User: What surface does this 63-residue minibinder cover on its target, a putative bacterial transcriptional regulator of the TetR family?

Target sequence: MTEAKLDPRVIRTKEAIQSVFKKMVCELPYEKITVKAITDKAKINRNTFYLHYTCVDDVLAEIQAKHSSEYSAIVSDYDQLKDTDKLVRSFFEYMEAQDDFFKRVTCDSRFDYIRERMQNRVTKQAAESHPMKGLDQSVRNILLTFNNCIVLLYRQWVADGRKIPMEEMIELATTLLEKGMKGFTNN

Starting binder sequence: RIEELAELTAEPSRINPEALRIHLAQAMGDADSDEEMEAFVDALTQLMDGRVVRREYRRLRAQ

Predicted starting complex, target first:
């Protein structure tokens, strides 16, 4: 965003909504998280919510966009074809540093449709990296989709109760992804 | 508002049945009247497969 400055009252209102929303996501099924429930808990009227958001999904999308920007900055200098180990490690380390809310929404496939709205921004940054430049668009889409495999491997590790130490899981994930990427490397 | 909400709901719901169920349930909780909910469902049936929308809506109402 080229102009990031907002009215301090807007920032405070958005923070109040997001704080309540995050707590509710951790305590309730998502289908029970309504605008009415959020505004009641945040002690604002529904019109105040609608000044900033159209629906509940927009609250989650805004939170996910911030995380996506943070993660993109961390990995912006990495080469997707040569730095697979750094990409896997950065994702696992980033996720494990996050709160329970973000781990929950990342690990639950029911939220994938919201992340897909953000996919072009994150994958566009990765697609502009050195090794993807000049590839056909369909090939780029396939290679960028491959990054979603890191998310799926992280989800499985969490679902299994994190039984494998994180360093071992990073090694396993890196080995899997590197063998699949060998066909696209210009050695 | 209803039309805007229906538009935002229809796109993910065409490809993700879980999104449809979630959004219908949320709309039921936020509707101020049965008429408002029916208007939302009607708008949604104009944007995606109405048989799927009505089936999921009936299922939610039966709960």
């Amino acid at each position: 965003m080229t102009e990031a400055k907002l009215d301090p009252r807007v920032i405070r209102t958005k923070e109040a909504i997001q704080s309540v929303f995050k707590k509710m996501v951790c305590e309730l099924p998502y289908e029970k998280i309504t605008v009415k429930a959020i505004t009641d808990k945040a002690k604002i009227n529904r019109n105040t919510f609608y000044l900033h958001y159209t629906c509940v999904d927009d609250v989650l999308a805004e939170i996910q966009a911030k995380h996506s920007s943070e993660y993109s900055a961390i990995v912006s200098d990495y080469d997707q074809l040569k730095d697979t180990d750094k990409l896997v490690r950065s994702f696992f380390e980033y996720m494990e540093a996050q709160d329970d809310f973000f781990k929950r929404v990342t690990c639950d496939s029911r939220f994938d449709y919201i992340r897909e709205r953000m996919q072009n921004r994150v994958t566009k940054q990765a697609a502009e990296s050195h090794p993807m430049k000049g590839l056909d668009q369909s090939v780029r889409n396939i290679l960028l989709t491959f990054n979603n495999c890191i998310v799926l491997l992280y989800r499985q590790w969490v679902a299994d109760g994190r039984k494998i130490p994180m360093e071992e899981m990073i090694e396993l994930a890196t080995t899997l992804l590197e063998k699949g990427m060998k066909g696209f490397t210009n050695n | 508002r209803i039309e805007e909400l229906a538009e935002l709901t229809a796109e993910p719901s065409r490809i993700n049945p879980e999104a449809l169920r979630i959004h219908l349930a949320q709309a039921m909780g936020d509707a101020d009247s049965d008429e408002e909910m029916e208007a939302f469902v009607d708008a949604l049936t104009q944007l995606m497969d109405g048989r799927v929308v009505r089936r999921e809506y009936r299922r939610l109402r039966a709960q």

Expert: It covers a mostly helical, rather polar surface. The binder's first helix lies along target Thr54 and reaches Tyr113. Its second helix runs past target Arg110, Tyr113 and Asp57 to the stretch from Tyr30 to Lys36, and the following loop meets Arg46. Every structure and binding outcome here is a computed prediction, untested by experiment.

User: How does the candidate Q26N compare with the starting design?

Expert: It is predicted to bind far worse. Binder Gln26, in the second helix, hydrogen-bonds to the backbone of target Tyr30 and Ile33 and rests against Glu31. With asparagine, no reliable binding pose emerges. The amide is retained but sits one carbon closer to the helix, probably too far from those backbone groups.

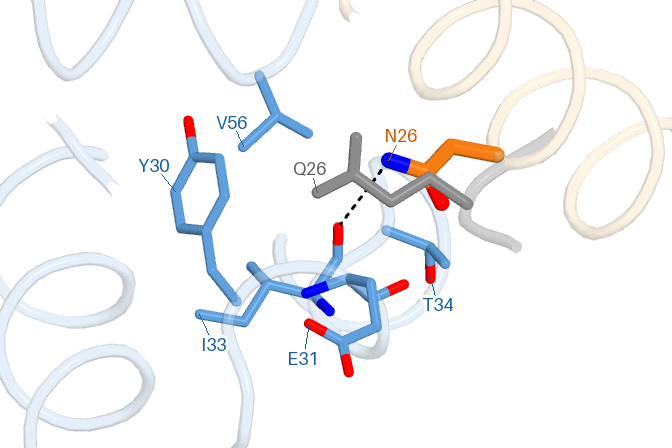
Q26N near target Tyr30, Glu31 and Ile33, with the old side chain gray, the new one orange and target residues blue. In every panel, a dashed line is a polar contact in that particular model; the description keeps to bonds found in a majority of the models.

User: What about R1N+L5I?

Expert: Predicted affinity falls sharply. At the binder's N-terminus, Arg1 lies against target Tyr50, whereas Asn1 meets Thr54. Ile5 touches target Cys55 more fully than Leu5 does. The first helix seems to shift: Glu4 and Leu8 lose their packing with target Thr54, Pro12 leaves Tyr113, and Glu4 approaches the similarly charged Asp58. Leu8's new contacts with target Asp57 and Arg117 apparently cannot compensate. Neither mutation can be blamed individually.

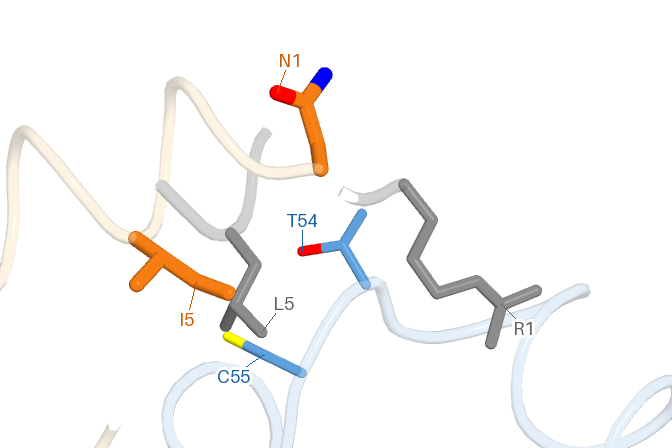
R1N+L5I near target Thr54 and Cys55, with the old binder superimposed on the new pose.

User: And A31Q?

Expert: The calculation strongly disfavors it. Binder Ala31, in the loop after the second helix, only grazes target Lys36, and glutamine finds no lasting partner. Farther away, binder Pro12 and His23 lose contact with target Tyr113. The larger residue may alter how the binder sits, though the local contacts do not show how.

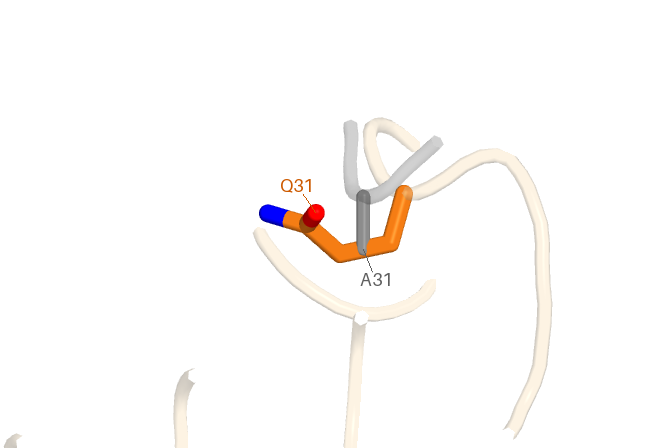
A31Q, with no target residue near enough to be drawn.

User: What happens with E4A+D30E?

Expert: The pair is expected to reduce affinity greatly, and the binder's placement becomes uncertain. Binder Glu4 hydrogen-bonds to target Thr54, which alanine's side chain cannot do. Binder Asp30, ending the second helix, nestles against target Thr34 and Val35 and hydrogen-bonds to the backbone of Val35 and Lys36, while its own backbone bonds to Arg46. Glutamate may be too long for that niche, but either mutation could be responsible.

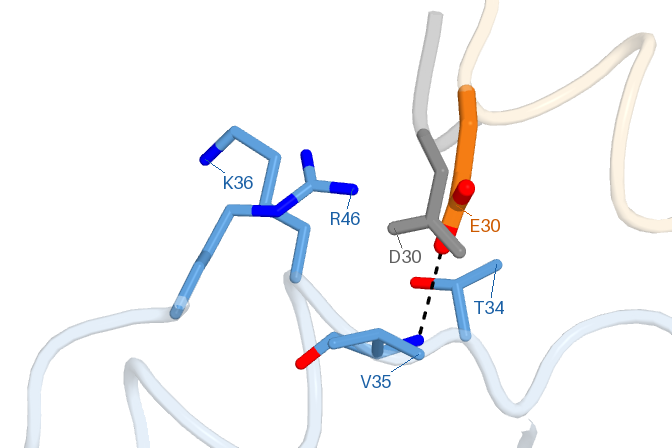
D30E beside target Thr34, Val35, Lys36 and Arg46.

User: How does Q26F fare?

Expert: It is predicted to be very harmful, leaving no dependable model of the complex. Phenylalanine cannot reproduce glutamine's hydrogen bonds to the target backbone at Tyr30 and Ile33, and its ring may crowd the site.

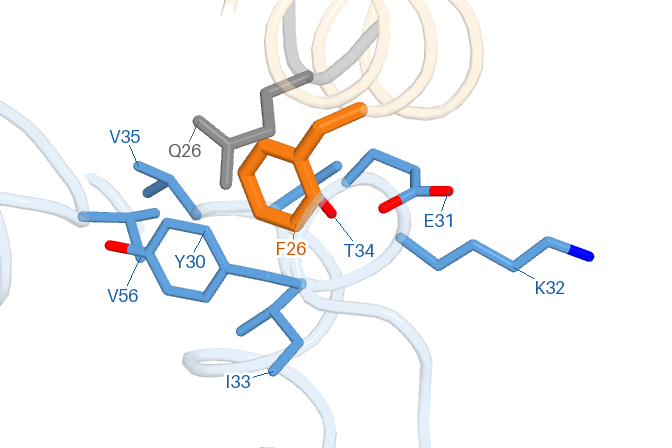
Q26F superimposed on the earlier design's pose, near target Tyr30, Glu31 and Ile33.

User: What does L8K+R51E do?

Expert: This candidate is predicted to bind better and becomes the incumbent, so both mutations carry forward. In the binder's first helix, Leu8 leans on target Thr54. Lysine keeps that contact, also lies against target Asp58, and forms a salt bridge with it. Binder position 51, in the fourth helix, has no persistent target contact as either arginine or glutamate. The salt bridge is a plausible explanation, although the two mutations are not assessed separately.

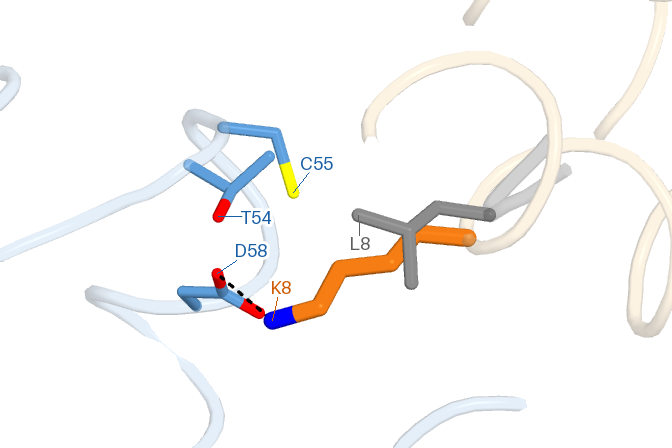
L8K beside target Thr54, Cys55 and Asp58.

User: How does L5V+D30E compare with that incumbent?

Expert: It is heavily disfavored by the calculation, with no trustworthy pose. Valine shortens binder Leu5, which only brushes target Thr54 and Cys55. Glutamate again lengthens the side chain that bonds to the target backbone at Val35 and Lys36. Its presence in both poorly scoring pairs makes D30E suspect, without isolating its effect.

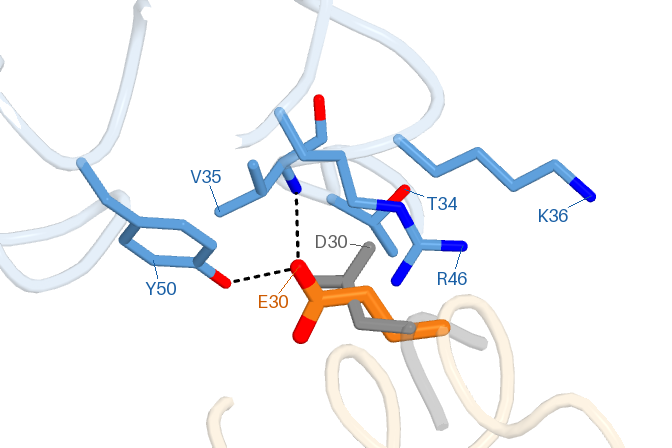
D30E near target Thr34, Val35, Lys36, Arg46 and Tyr50.

User: What about E56M?

Expert: Predicted affinity drops steeply, and the binder cannot be placed with confidence. Binder Glu56 sits in the fourth helix without any stable contact with the target, so the interface contacts do not explain this result.

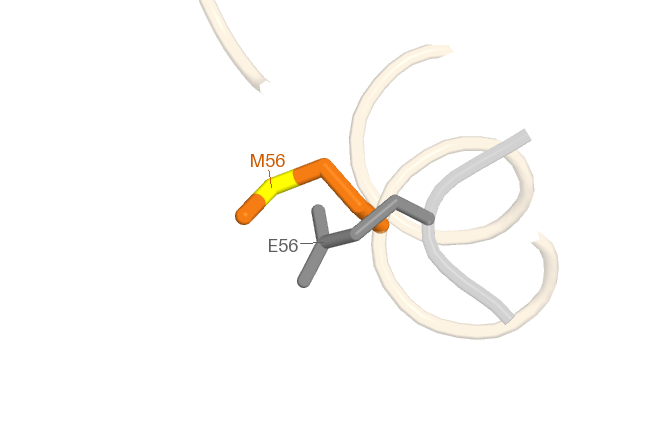
E56M, with no target residue within drawing range.

User: And Q26W?

Expert: It is predicted to bind much worse, with no convincing docked arrangement. Tryptophan has a hydrogen-bond donor, but on a bulky, rigid ring that is unlikely to meet the backbone of target Tyr30 and Ile33 as glutamine's flexible amide does.

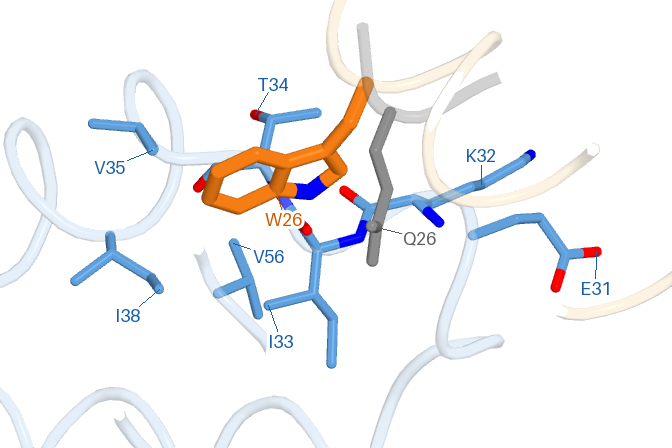
Q26W overlaid on the earlier design's pose, near target Glu31, Ile33, Thr34 and Val35.

User: What is the outcome of D30Y?

Expert: A large fall in affinity is predicted, and the pose is no longer well defined. Aspartate's compact carboxylate suits the backbone NH groups of target Val35 and Lys36. Tyrosine removes the charge and puts a large ring there, probably sacrificing both fit and hydrogen bonds.

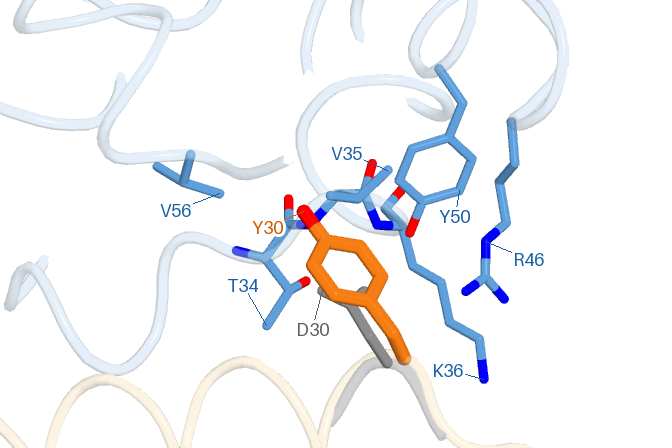
D30Y superimposed on the earlier design's pose, near target Thr34, Val35, Lys36 and Arg46.

User: How about Q26S+D32E?

Expert: Together they are predicted to be very harmful, and no reliable complex forms in the model. Serine is probably too short for Gln26's bonds to the target backbone. Binder Asp32, in the loop, makes salt bridges with target Lys36 and Arg46 in the incumbent; glutamate keeps the charge but changes its reach. The other position 26 results suggest that Q26S could suffice, leaving D32E's own effect unknown.

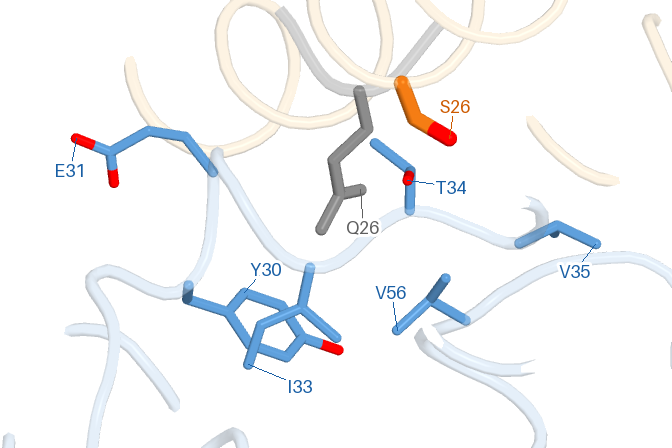
Q26S overlaid on the earlier design's pose, near target Tyr30, Glu31 and Ile33.

User: What does L5Q do?

Expert: It is expected to reduce affinity severely, leaving the binding mode unresolved. Binder Leu5 only skims target Thr54 and Cys55, which hardly accounts for so large an effect. A hydrophobic side chain of leucine's shape might help position the first helix, but that is an inference.

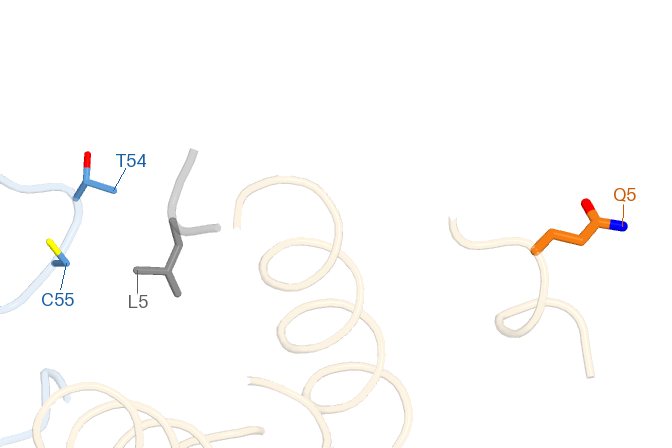
L5Q superimposed on the earlier design's pose, beside target Thr54 and Cys55.

User: And D30S?

Expert: The calculation strongly disfavors it and finds no credible pose. Serine is small and can hydrogen-bond, but it lacks aspartate's charge and reach toward the backbone of target Val35 and Lys36. Taken with the tyrosine and glutamate candidates, this suggests that the site needs both the carboxylate and its particular length.

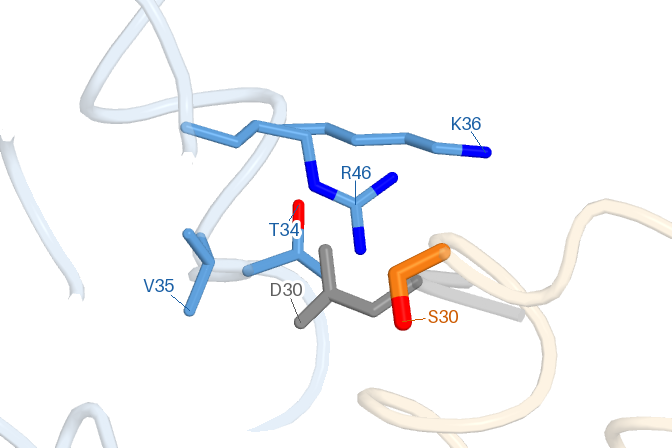
D30S overlaid on the earlier design's pose, near target Thr34, Val35, Lys36 and Arg46.

User: How does I15R fare?

Expert: It is expected to enhance affinity and joins L8K+R51E in the new incumbent. Binder Ile15, at the end of the first helix, has no regular target partner, whereas the long, positive arginine forms a salt bridge with target Glu116. Binder Asn16 also settles against target Tyr113, while His23 loses its hydrogen bond to that tyrosine. The new charge pair probably helps outweigh that loss.

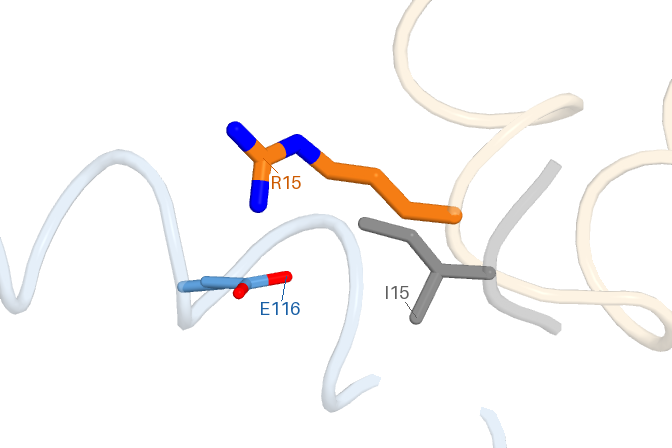
I15R beside target Glu116.

User: What about E18L?

Expert: It is predicted to be harmless but no improvement, so the incumbent stays. Binder Glu18, early in the second helix, forms a salt bridge with target Arg110 in the starting design but hardly reaches it in the incumbent. Leucine lies against that arginine, while binder Arg21 loses its salt bridge with target Glu31. These changes may roughly cancel.

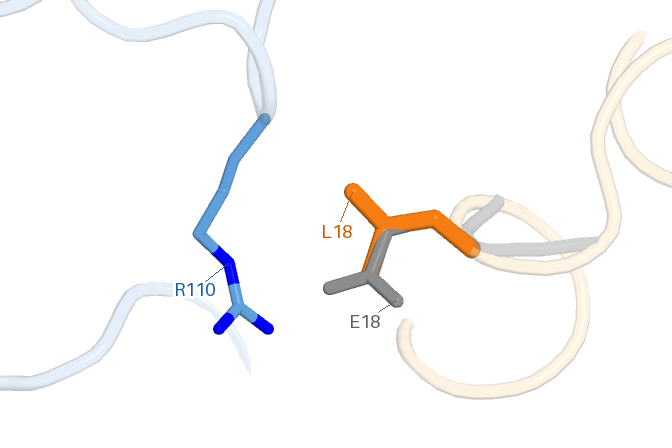
E18L beside target Arg110.

User: And R21H?

Expert: Predicted affinity is essentially unchanged, and the mutation is not kept. Binder Arg21, in the second helix, pairs with target Glu31 but also sits near the positive Arg110. The shorter, largely neutral histidine makes only a glancing contact with Glu31. Giving up an attraction and a repulsion together may explain the even result.

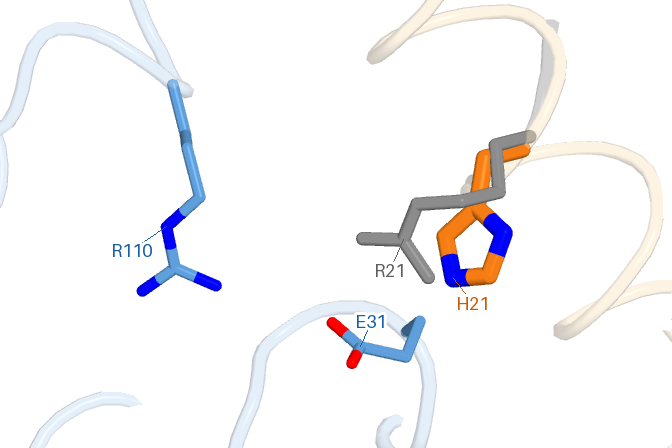
R21H near target Glu31 and Arg110.

User: What happens with K8L+I22T?

Expert: This candidate is predicted to bind far worse. Restoring leucine at binder position 8 removes the salt bridge with target Asp58 and the packing against Thr54, leaving a faint contact with Cys55. In the second helix, Thr22 still meets target Tyr30 and Glu31 but offers less hydrophobic surface than isoleucine. Binder His23 regains its hydrogen bond to target Tyr113, apparently without making up the difference. Either mutation, or both, may drive the decline.

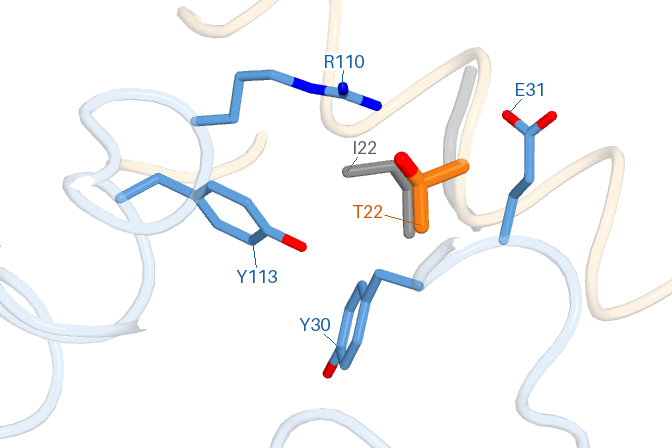
I22T near target Tyr30, Glu31, Arg110 and Tyr113.

User: How does A19Q+I22L do?

Expert: Predicted affinity falls substantially. Binder Gln19 keeps alanine's contact with target Tyr113 and adds a hydrogen bond to the backbone of Arg110. Leu22, like isoleucine, rests on target Tyr30 and Glu31, and binder Lys8 gains packing against target Asp58. However, binder Asn16 leaves Tyr113, and binder Arg21 and Ala25 lose their contacts with Glu31. Extra bulk or altered branching may unseat the second helix, though the two effects cannot be separated.

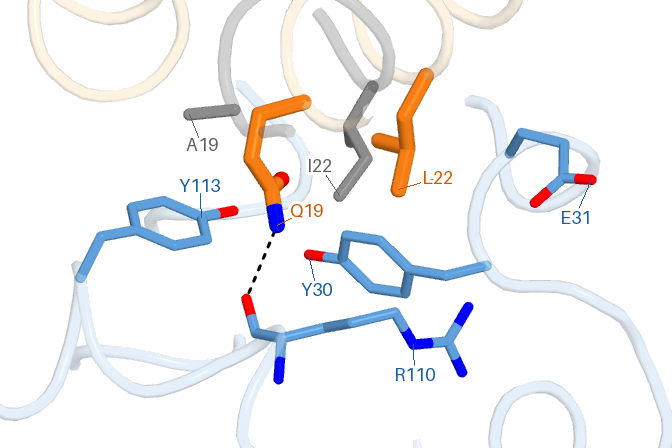
A19Q+I22L near target Tyr30, Glu31, Arg110 and Tyr113.

User: Which design comes out best overall?

Expert: The incumbent carrying L8K+I15R+R51E, which has a confidently modelled interface and is predicted to bind far better than the starting design.

Final binder sequence: RIEELAEKTAEPSRRNPEALRIHLAQAMGDADSDEEMEAFVDALTQLMDGEVVRREYRRLRAQ

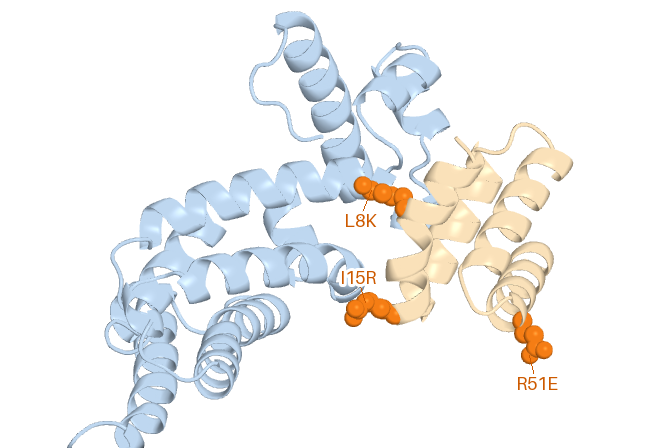
The whole final complex, with the target pale blue, the binder pale orange and the side chains that differ from the start shown as orange spheres.

User: So what does this target want from a binder?

Expert: The predictions favor closely fitted polar side chains against its exposed backbone: glutamine at binder position 26 for target Tyr30 and Ile33, and aspartate at 30 for Val35 and Lys36. Every candidate with a shorter, longer or aromatic replacement there is strongly disfavored.

They also favor long, positive side chains facing the target's acidic residues: Arg15 for Glu116 and, on less direct evidence, Lys8 for Asp58. Binder Asp32 complements target Lys36 and Arg46. Binder Leu5 is best retained, as are Ala19 against target Tyr113 and Ile22 against Tyr30, although those two change only in paired mutations.

Binder positions 18 and 21 tolerate the replacements tried. Elsewhere, the predictions argue against accepting a new contact that displaces existing ones, and against assuming that residues with little or no target contact, such as binder Ala31 and Glu56, are free to change.